The target is a bacterial DNA-binding protein of the MmcQ/YjbR family: MPTNNFPFDLVRKLAMTLPNVVEGTVHGAPSWKLNGKLLACQAVHKSAEPNSLLVKMSPADRKQLLSAEPDTYYVTEHYANASVILVRLDQINSKALKSLLKTSWLFLSEE

The starting binder is an antibody Fv: VH: QVQLVQSGAEVRKPGASVKVSCKASGDSFSKSSFSWVRQAPGQGLEWMGSIVPIFGTAAYAQKFQGRVTITADESTSTAYMELSSLRSEDTAIYYCARTSYYSSFFESWGKGTLVTVSS VL: DIQMTQSPSTLSASIGDRVTITCRASEGIYKQLAWYQQKPGKAPKLLIYKASNLQSGAPSRFSGSGSGTDFTLTISSLQPDDFATYYCQQIFDEVSTFGGGTKLEIK

Co-folded model of the target and the binder:
Amino acid sequence: MPTNNFPFDLVRKLAMTLPNVVEGTVHGAPSWKLNGKLLACQAVHKSAEPNSLLVKMSPADRKQLLSAEPDTYYVTEHYANASVILVRLDQINSKALKSLLKTSWLFLSEE
Amino acid sequence: QVQLVQSGAEVRKPGASVKVSCKASGDSFSKSSFSWVRQAPGQGLEWMGSIVPIFGTAAYAQKFQGRVTITADESTSTAYMELSSLRSEDTAIYYCARTSYYSSFFESWGKGTLVTVSS
Amino acid sequence: DIQMTQSPSTLSASIGDRVTITCRASEGIYKQLAWYQQKPGKAPKLLIYKASNLQSGAPSRFSGSGSGTDFTLTISSLQPDDFATYYCQQIFDEVSTFGGGTKLEIK
């Protein structure tokens, strides 16, 4: 695979600024976990678009994001009943991505 | 529908500091992003910095790094910008602007606070 | 910080004209660019977000285009209400920046 460093290099940089986040892999793709719980990973399921990030997200925040920024955030039928959201990395900026990852971190910290 | 109410006009001498407030109503304060943008008389817009109150960490333009401090008080739904070591070229209208924390487009603007720095 | 170069700085035009204002970023910002309109004594108003999306309530004669480093704001048929100063803003980086502005004046 050609290395398109921007989307996932930026995710790595921002995720690794969060306390107690550990980088790993899931199905050969980059992942980030907090205390053993998945925070985010490259979305590799066939229902996901290319360059998508899967992020752990409360159902309330997902509903808000899908409504407000439908060009950036989406969910597929495969993920409809999970507490996650899909992110089109070519549609998000670094400020929004940092905020999203930190929101996910807070959600997982309260579990 | 967010309304932003800024504190009143300020006059300061060179070398002093000024702190401008921006009180938000209508939407969740903690999950908003608040930015400070200034405009000197007859000049363009200058982005100074921003804060997301739930995270507490501010970002600053390089030009203002070391002189500006942006803070938020969730209990009063108020964002603050403090500019130190004032000079005459800091005379400007200072706007606060707000967007949701997952976006950077300024959907709401305060009316501005005139800060005049004169000797 | 990413620099935004906006041109022209002043543009004179007549009612009914097609007007084009450009903005160039010092590095690629994808489509993470906004356009604002500002009238004297007033705060700026958002017109266009993500380079090409018209803000709710903005007149349909405004359109935006571009990606990467080069962006354009177009007014298809200039109206009296459109005489104002226009600013682009990159919102790709956490540290945001504005272009220098374009003052659109009546010819």
């Amino acid at each position: 695979m050609p290395t398109n460093n921007f989307p996932f290099d930026l995710v790595r940089k921002l995720a690794m600024t969060l306390p107690n986040v550990v980088e790993g892999t899931v199905h050969g793709a980059p992942s980030w976990k907090l205390n053993g719980k998945l925070l985010a990973c490259q979305a590799v399921h066939k229902s996901a678009e290319p360059n998508s990030l899967l992020v752990k997200m409360s159902p309330a925040d997902r509903k808000q994001l899908l409504s407000a920024e439908p060009d950036t955030y989406y969910v597929t039928e495969h993920y409809a009943n999970a507490s996650v959201i899909l992110v089109r990395l070519d549609q998000i900026n670094s400020k929004a991505l940092k905020s999203l990852l930190k929101t996910s971190w807070l959600f997982l910290s309260e579990e | 529908q967010v309304q932003l109410v800024q504190s009143g006009a300020e006059v300061r001498k060179p070398g002093a500091s000024v702190k401008v407030s921006c009180k938000a109503s209508g939407d969740s304060f903690s999950k908003s992003s608040f930015s400070w943008v200034r405009q000197a008389p007859g000049q363009g817009l200058e982005w100074m910095g921003s804060i997301v109150p739930i995270f507490g960490t501010a970002a600053y333009a390089q030009k203002f790094q070391g002189r500006v401090t942006i803070t938020a008080d969730e209990s009063t739904s108020t964002a603050y910008m403090e500019l130190s070591s004032l000079r005459s070229e800091d005379t400007a209208i200072y706007y606060c602007a707000r967007t949701s924390y997952y976006s950077s487009f300024f959907e709401s603007w305060g009316k501005g606070t005139l800060v005049t720095v004169s000797s | 910080d990413i620099q935004m170069t906006q041109s022209p700085s002043t543009l004179s035009a007549s009612i009914g004209d097609r007007v084009t204002i450009t903005c160039r970023a010092s590095e690629g910002i994808y489509k993470q660019l906004a356009w604002y309109q500002q009238k004297p004594g007033k705060a700026p108003k958002l017109l266009i977000y993500k380079a090409s999306n018209l803000q709710s309530g903005a007149p349909s004669r405004f359109s935006g285009s571009g990606s990467g480093t080069d962006f354009t704001l177009t007014i298809s048929s200039l109206q009296p209400d459109d005489f104002a100063t226009y600013y682009c803003q990159q919102i790709f980086d956490e540290v945001s920046t504005f272009g220098g502005g374009t003052k659109l004046e009546i010819k």

The site spans helical target residues, including Leu65 and much of the stretch from Ser94 to Leu106, along with loop residues such as Glu69, Thr72 and Asn93. Antibody residues are always marked heavy or light and numbered sequentially along each chain. All structures and outcomes here are model predictions, so experiments could tell a different story. Each candidate is compared with the parent sequence, the best design up to that point.

What happens when heavy tyrosine 102 goes to phenylalanine and light tyrosine 30 to arginine? Predicted binding is improved, and both edits are kept. In CDR-H3, heavy Phe102 still rests on the target's Leu65 and Ala68 and adds Gln64, so the hydroxyl seems dispensable. In CDR-L1, light Arg30 trades packing on target Phe6 for hydrogen bonds to the backbone of Leu89 and Ile92, a natural job for arginine's long reach. Either edit could be responsible.

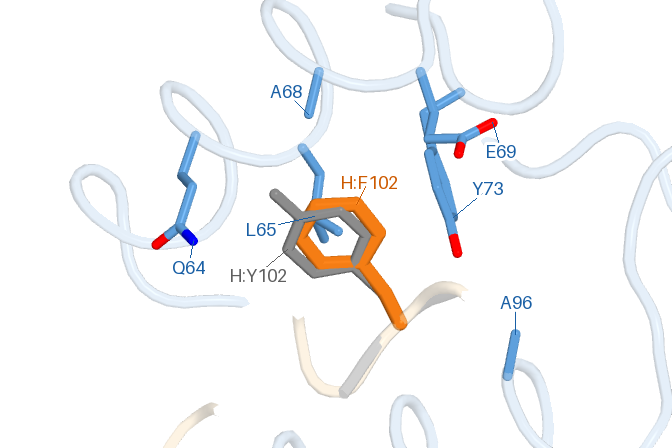
Heavy tyrosine 102 to phenylalanine, with the old side chain gray, the new one orange, and target residues including Gln64, Leu65 and Ala68 blue. In every panel, a dashed line is a polar contact in that particular model; some don't hold up in repeat predictions, and the text doesn't count them.

How about heavy threonine 99 to serine? This is a predicted gain, and it joins the parent sequence. Both side chains only graze the target's Lys95, but nearby, heavy Tyr101 gains a hydrogen bond to target Thr103, and the heavy Ser103 backbone gains one to Lys95. Removing a methyl group may let CDR-H3 settle differently.

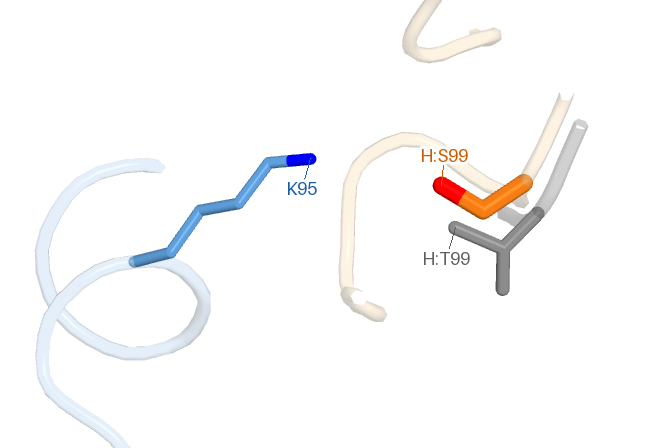
Heavy threonine 99 to serine, beside target Lys95.

What follows from heavy isoleucine 54 to valine, heavy serine 104 to asparagine and light phenylalanine 92 to tyrosine? The modelled interaction gets much weaker, and the parent stays. Heavy Val54 still packs against target Leu106, and the other two positions remain marginal near target Asn93 and Lys95. Heavy Ser103 loses its backbone bond to Lys95, but the contacts hardly explain so large a drop.

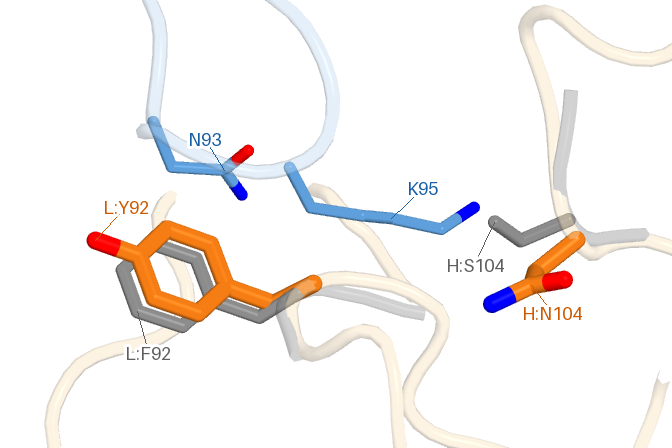
Light phenylalanine 92 to tyrosine and heavy serine 104 to asparagine near target Asn93 and Lys95, with the old binder laid onto the new pose.

What do heavy phenylalanine 55 to serine and light lysine 50 to asparagine do? They are predicted to destabilize the complex and are dropped. The heavy Phe55 ring in CDR-H2 lies across target Ser99, Lys102 and Leu106, a surface serine is too small to cover. In CDR-L2, light Asn50 replaces a salt bridge to target Glu69 with a neutral hydrogen bond and loses the bond to Thr72. Both changes plausibly cost something.

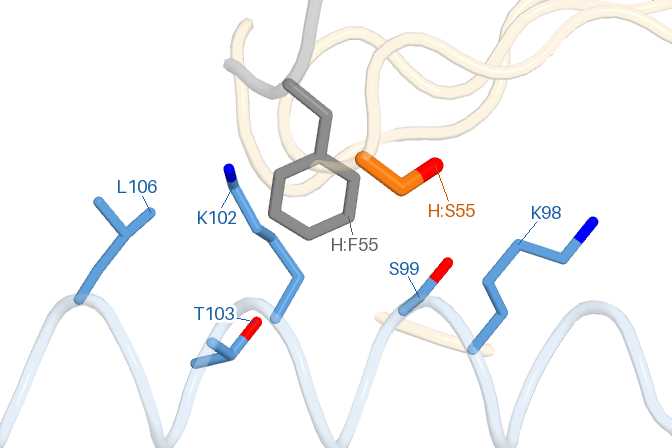
Heavy phenylalanine 55 to serine, facing target Ser99, Lys102 and Leu106.

And heavy isoleucine 54 to valine with light glutamate 94 to lysine? The result is a large predicted loss, with no reliable pose to inspect, and neither edit is kept. In the parent, light Glu94 in CDR-L3 packs against target Lys95 and forms a salt bridge with Lys98, so a lysine there would probably be repelled. However, heavy Val54 also appears in an earlier large loss and may share the blame.

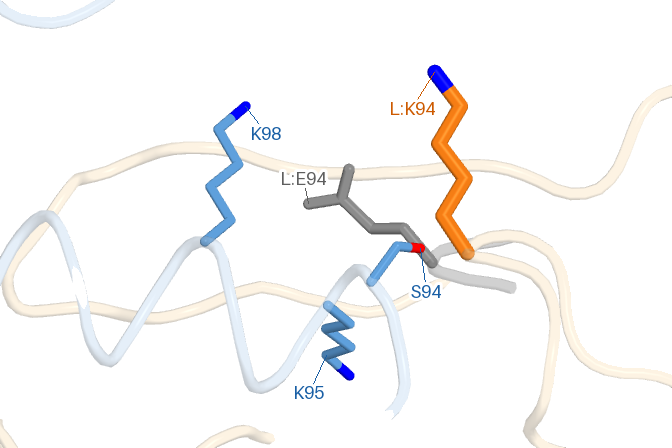
Light glutamate 94 to lysine, with target Ser94, Lys95 and Lys98.

What comes of heavy tyrosine 101 to serine, heavy phenylalanine 102 to alanine and light lysine 50 to arginine? Predicted binding is sharply reduced, so the parent stands. The pose shifts: heavy Ser101 loses the tyrosine's hold on target Ser99 and Thr103, and heavy Ala102 leaves Leu65 for Ala96. Light Arg50 keeps the salt bridge to target Glu69, which makes the loss of bulk in CDR-H3 the likelier cause.

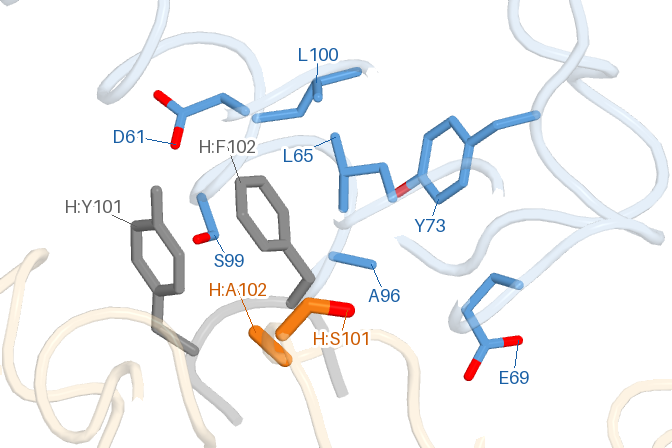
Heavy phenylalanine 102 to alanine and tyrosine 101 to serine, among target Leu65, Glu69, Ala96 and Ser99.

What does light lysine 50 to leucine do alone? It gives a predicted loss and is set aside. Leucine can lean on target Glu69 but can neither pair with its charge nor hydrogen-bond to Thr72. Together with the asparagine candidate, this suggests the position benefits from a positive charge.

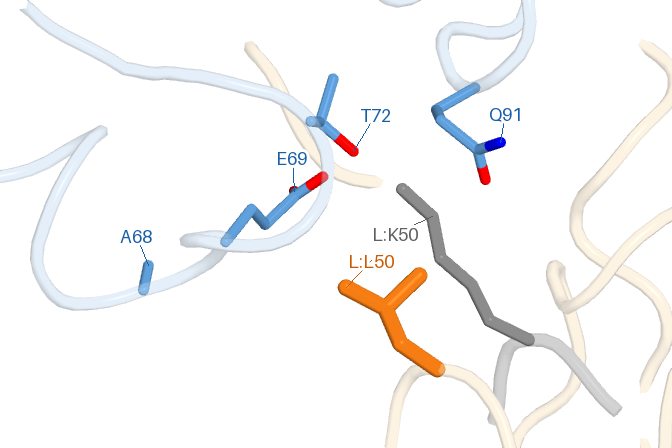
Light lysine 50 to leucine, near target Glu69 and Thr72.

How do heavy tyrosine 101 to methionine and light phenylalanine 92 to glutamine fare? The modelled interaction gets stronger, and both carry forward. Heavy Met101 gives up the hydrogen bond to target Thr103 but still packs there and keeps its backbone bond to Ser99. Light Gln92, like the phenylalanine, only brushes target Asn93 and Ser94. The contacts don't explain the gain, though they suggest the tyrosine hydroxyl is not essential.

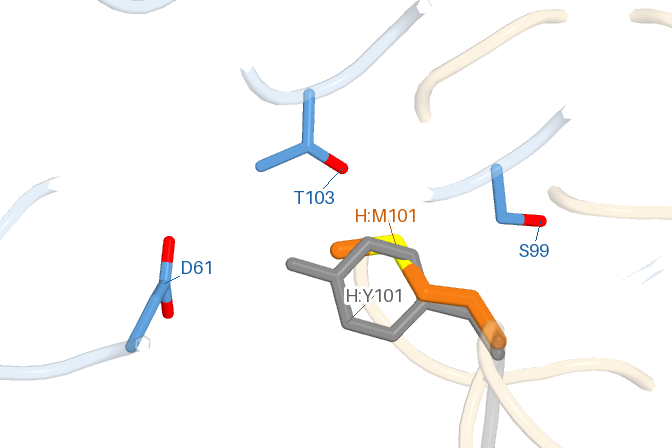
Heavy tyrosine 101 to methionine, with target Asp61, Ser99 and Thr103.

What about heavy threonine 57 to aspartate, heavy alanine 58 to threonine and light aspartate 93 to serine? The trio is predicted to stabilize the complex and becomes the parent sequence. In CDR-H2, heavy Asp57 turns a glancing contact with target Lys102 into a salt bridge, while heavy Thr58 and light Ser93 make no lasting contact. The new charge pair is the most obvious explanation, although it is not tested alone.

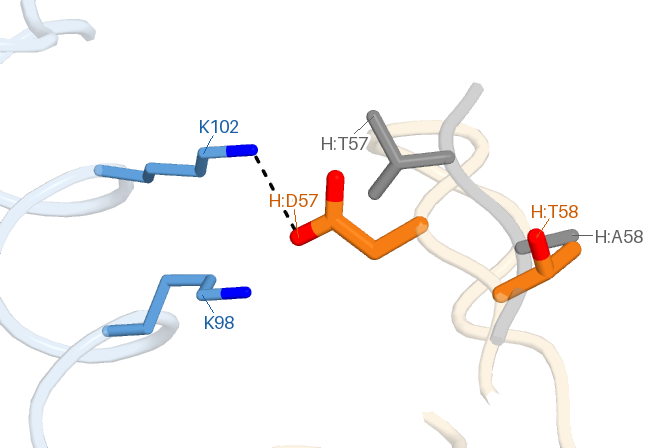
Heavy threonine 57 to aspartate and alanine 58 to threonine, near target Lys98 and Lys102.

What is the effect of heavy serine 104 to lysine? A steep predicted loss leaves the parent in place. The serine's hydrogen bond to target Asn93 disappears, and the new positive charge lands next to the target's Lys95, which loses its bond to heavy Ser33. Repulsion and crowding are both likely.

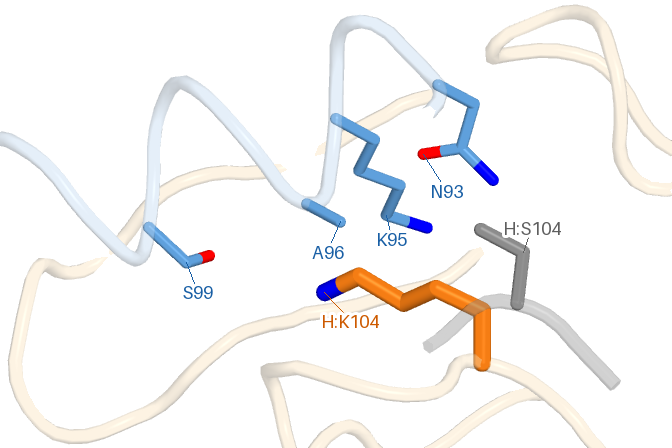
Heavy serine 104 to lysine, beside target Asn93 and Lys95.

What happens with heavy phenylalanine 102 to threonine? Predicted binding is reduced, and the phenylalanine stays. Threonine still touches target Leu65, Ser99 and Leu100 and adds a backbone hydrogen bond to Tyr73, but it no longer reaches Thr103. Filling this largely nonpolar patch appears to matter more than extra polar contacts.

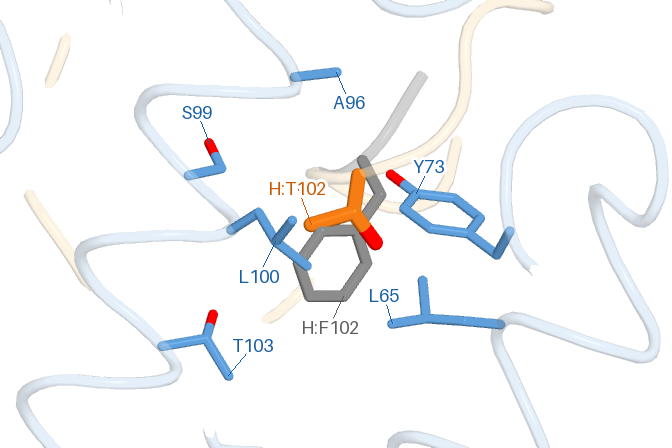
Heavy phenylalanine 102 to threonine, among target Leu65, Tyr73, Leu100 and Thr103.

Where do heavy serine 104 to threonine and heavy phenylalanine 105 to histidine lead? Predicted binding is essentially unchanged, and the parent is retained. Heavy Thr104 packs against target Asn93 instead of hydrogen-bonding to it. Heavy His105 makes less contact with target Glu69 than the phenylalanine does, while heavy Ser103 takes up packing there, so the changes may offset one another.

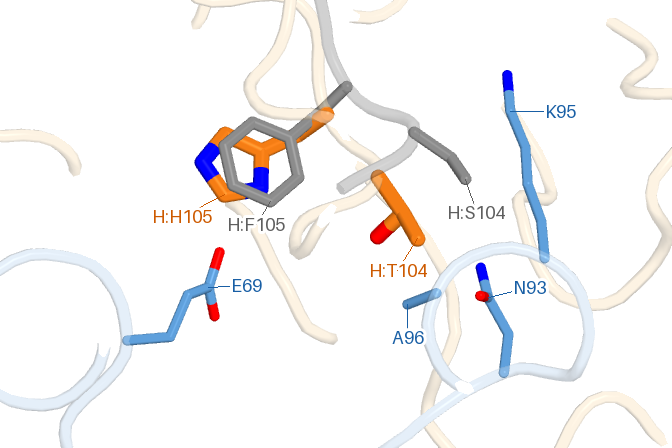
Heavy serine 104 to threonine and phenylalanine 105 to histidine, with target Glu69, Asn93 and Lys95.

And heavy serine 103 to threonine? The modelled interaction stays about the same, so the edit is not adopted. The larger side chain packs against target Glu69, but heavy Phe105 stops doing so, which looks like an even trade.

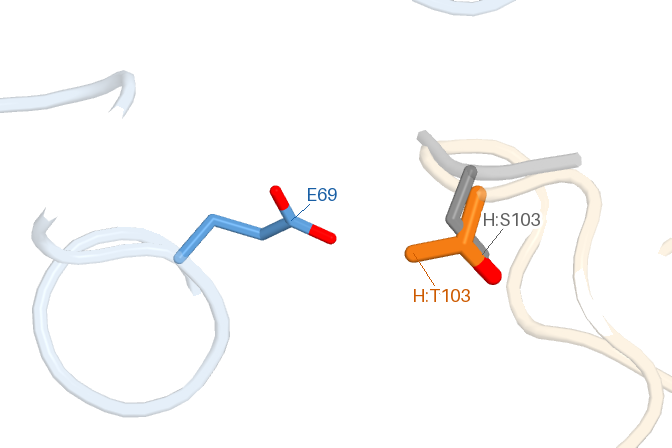
Heavy serine 103 to threonine, next to target Glu69.

How does the complex respond to heavy valine 52 to arginine, heavy phenylalanine 55 to tyrosine and light glutamate 27 to serine? They are predicted to destabilize it greatly, and none is kept. Heavy Arg52 gains hydrogen bonds to target Ser99 and the Lys95 backbone, but brings a positive charge close to Lys98. Heavy Tyr55 bonds to target Thr103 yet leaves Leu106, and the heavy Asp57 salt bridge disappears. Light position 27 has no steady contact either way, so the CDR-H2 edits are the likelier culprits.

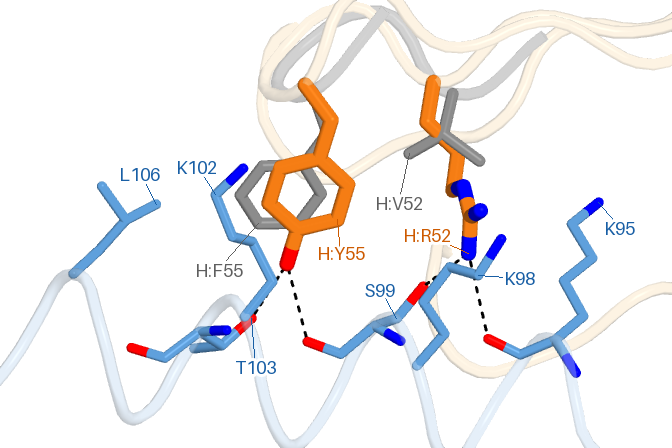
Heavy phenylalanine 55 to tyrosine and valine 52 to arginine, with target Lys95, Lys98, Thr103 and Leu106.

What do heavy phenylalanine 55 to glutamate and light glutamate 27 to aspartate bring? They bring a large predicted loss, and the parent holds. Heavy Glu55 hydrogen-bonds to target Ser99 and packs against Lys102, but forms no salt bridge and abandons Leu106. Light Asp27 stays clear of the target. Serine, tyrosine and glutamate at heavy 55 all lose the Leu106 contact, which suggests it matters, though each comes with other edits.

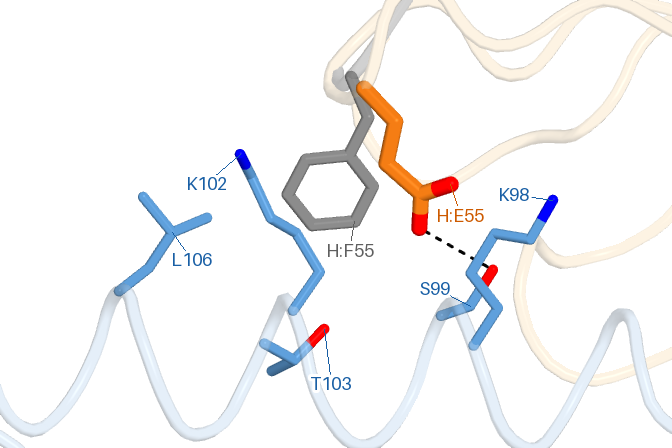
Heavy phenylalanine 55 to glutamate, facing target Ser99, Lys102 and Leu106.

The best design overall is the candidate that introduces heavy Asp57: VH: QVQLVQSGAEVRKPGASVKVSCKASGDSFSKSSFSWVRQAPGQGLEWMGSIVPIFGDTAYAQKFQGRVTITADESTSTAYMELSSLRSEDTAIYYCARSSMFSSFFESWGKGTLVTVSS VL: DIQMTQSPSTLSASIGDRVTITCRASEGIRKQLAWYQQKPGKAPKLLIYKASNLQSGAPSRFSGSGSGTDFTLTISSLQPDDFATYYCQQIQSEVSTFGGGTKLEIK

It carries heavy Asp57, Thr58, Ser99, Met101 and Phe102, plus light Arg30, Gln92 and Ser93. Its predicted binding is greatly improved over the start, and its interface is modelled with confidence.

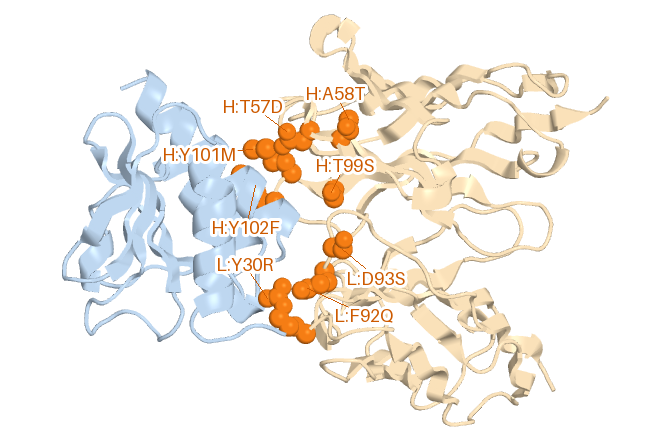
The final complex, with the target pale blue, the binder pale orange and side chains that differ from the start as orange spheres.

For this target, the predictions favor substantial nonpolar side chains against the helices: phenylalanine at heavy 55 for Lys102 and Leu106, methionine at heavy 101 for Ser99, and phenylalanine at heavy 102 for Leu65, Leu100 and Thr103. Around these, they favor complementary charges, with heavy Asp57 and light Glu94 facing target Lys102 and Lys98, and light Lys50 facing target Glu69. Heavy Lys31 also pairs with target Asp61, though that position is never varied. Light Arg30 suits the target backbone around Leu89 to Ile92, and small polar residues suit heavy 99, 103 and 104. The predictions argue against new positive charges near the target's Lys95 and Lys98, neutralizing light Lys50, and trading nonpolar packing at heavy 55 or 102 for extra hydrogen bonds.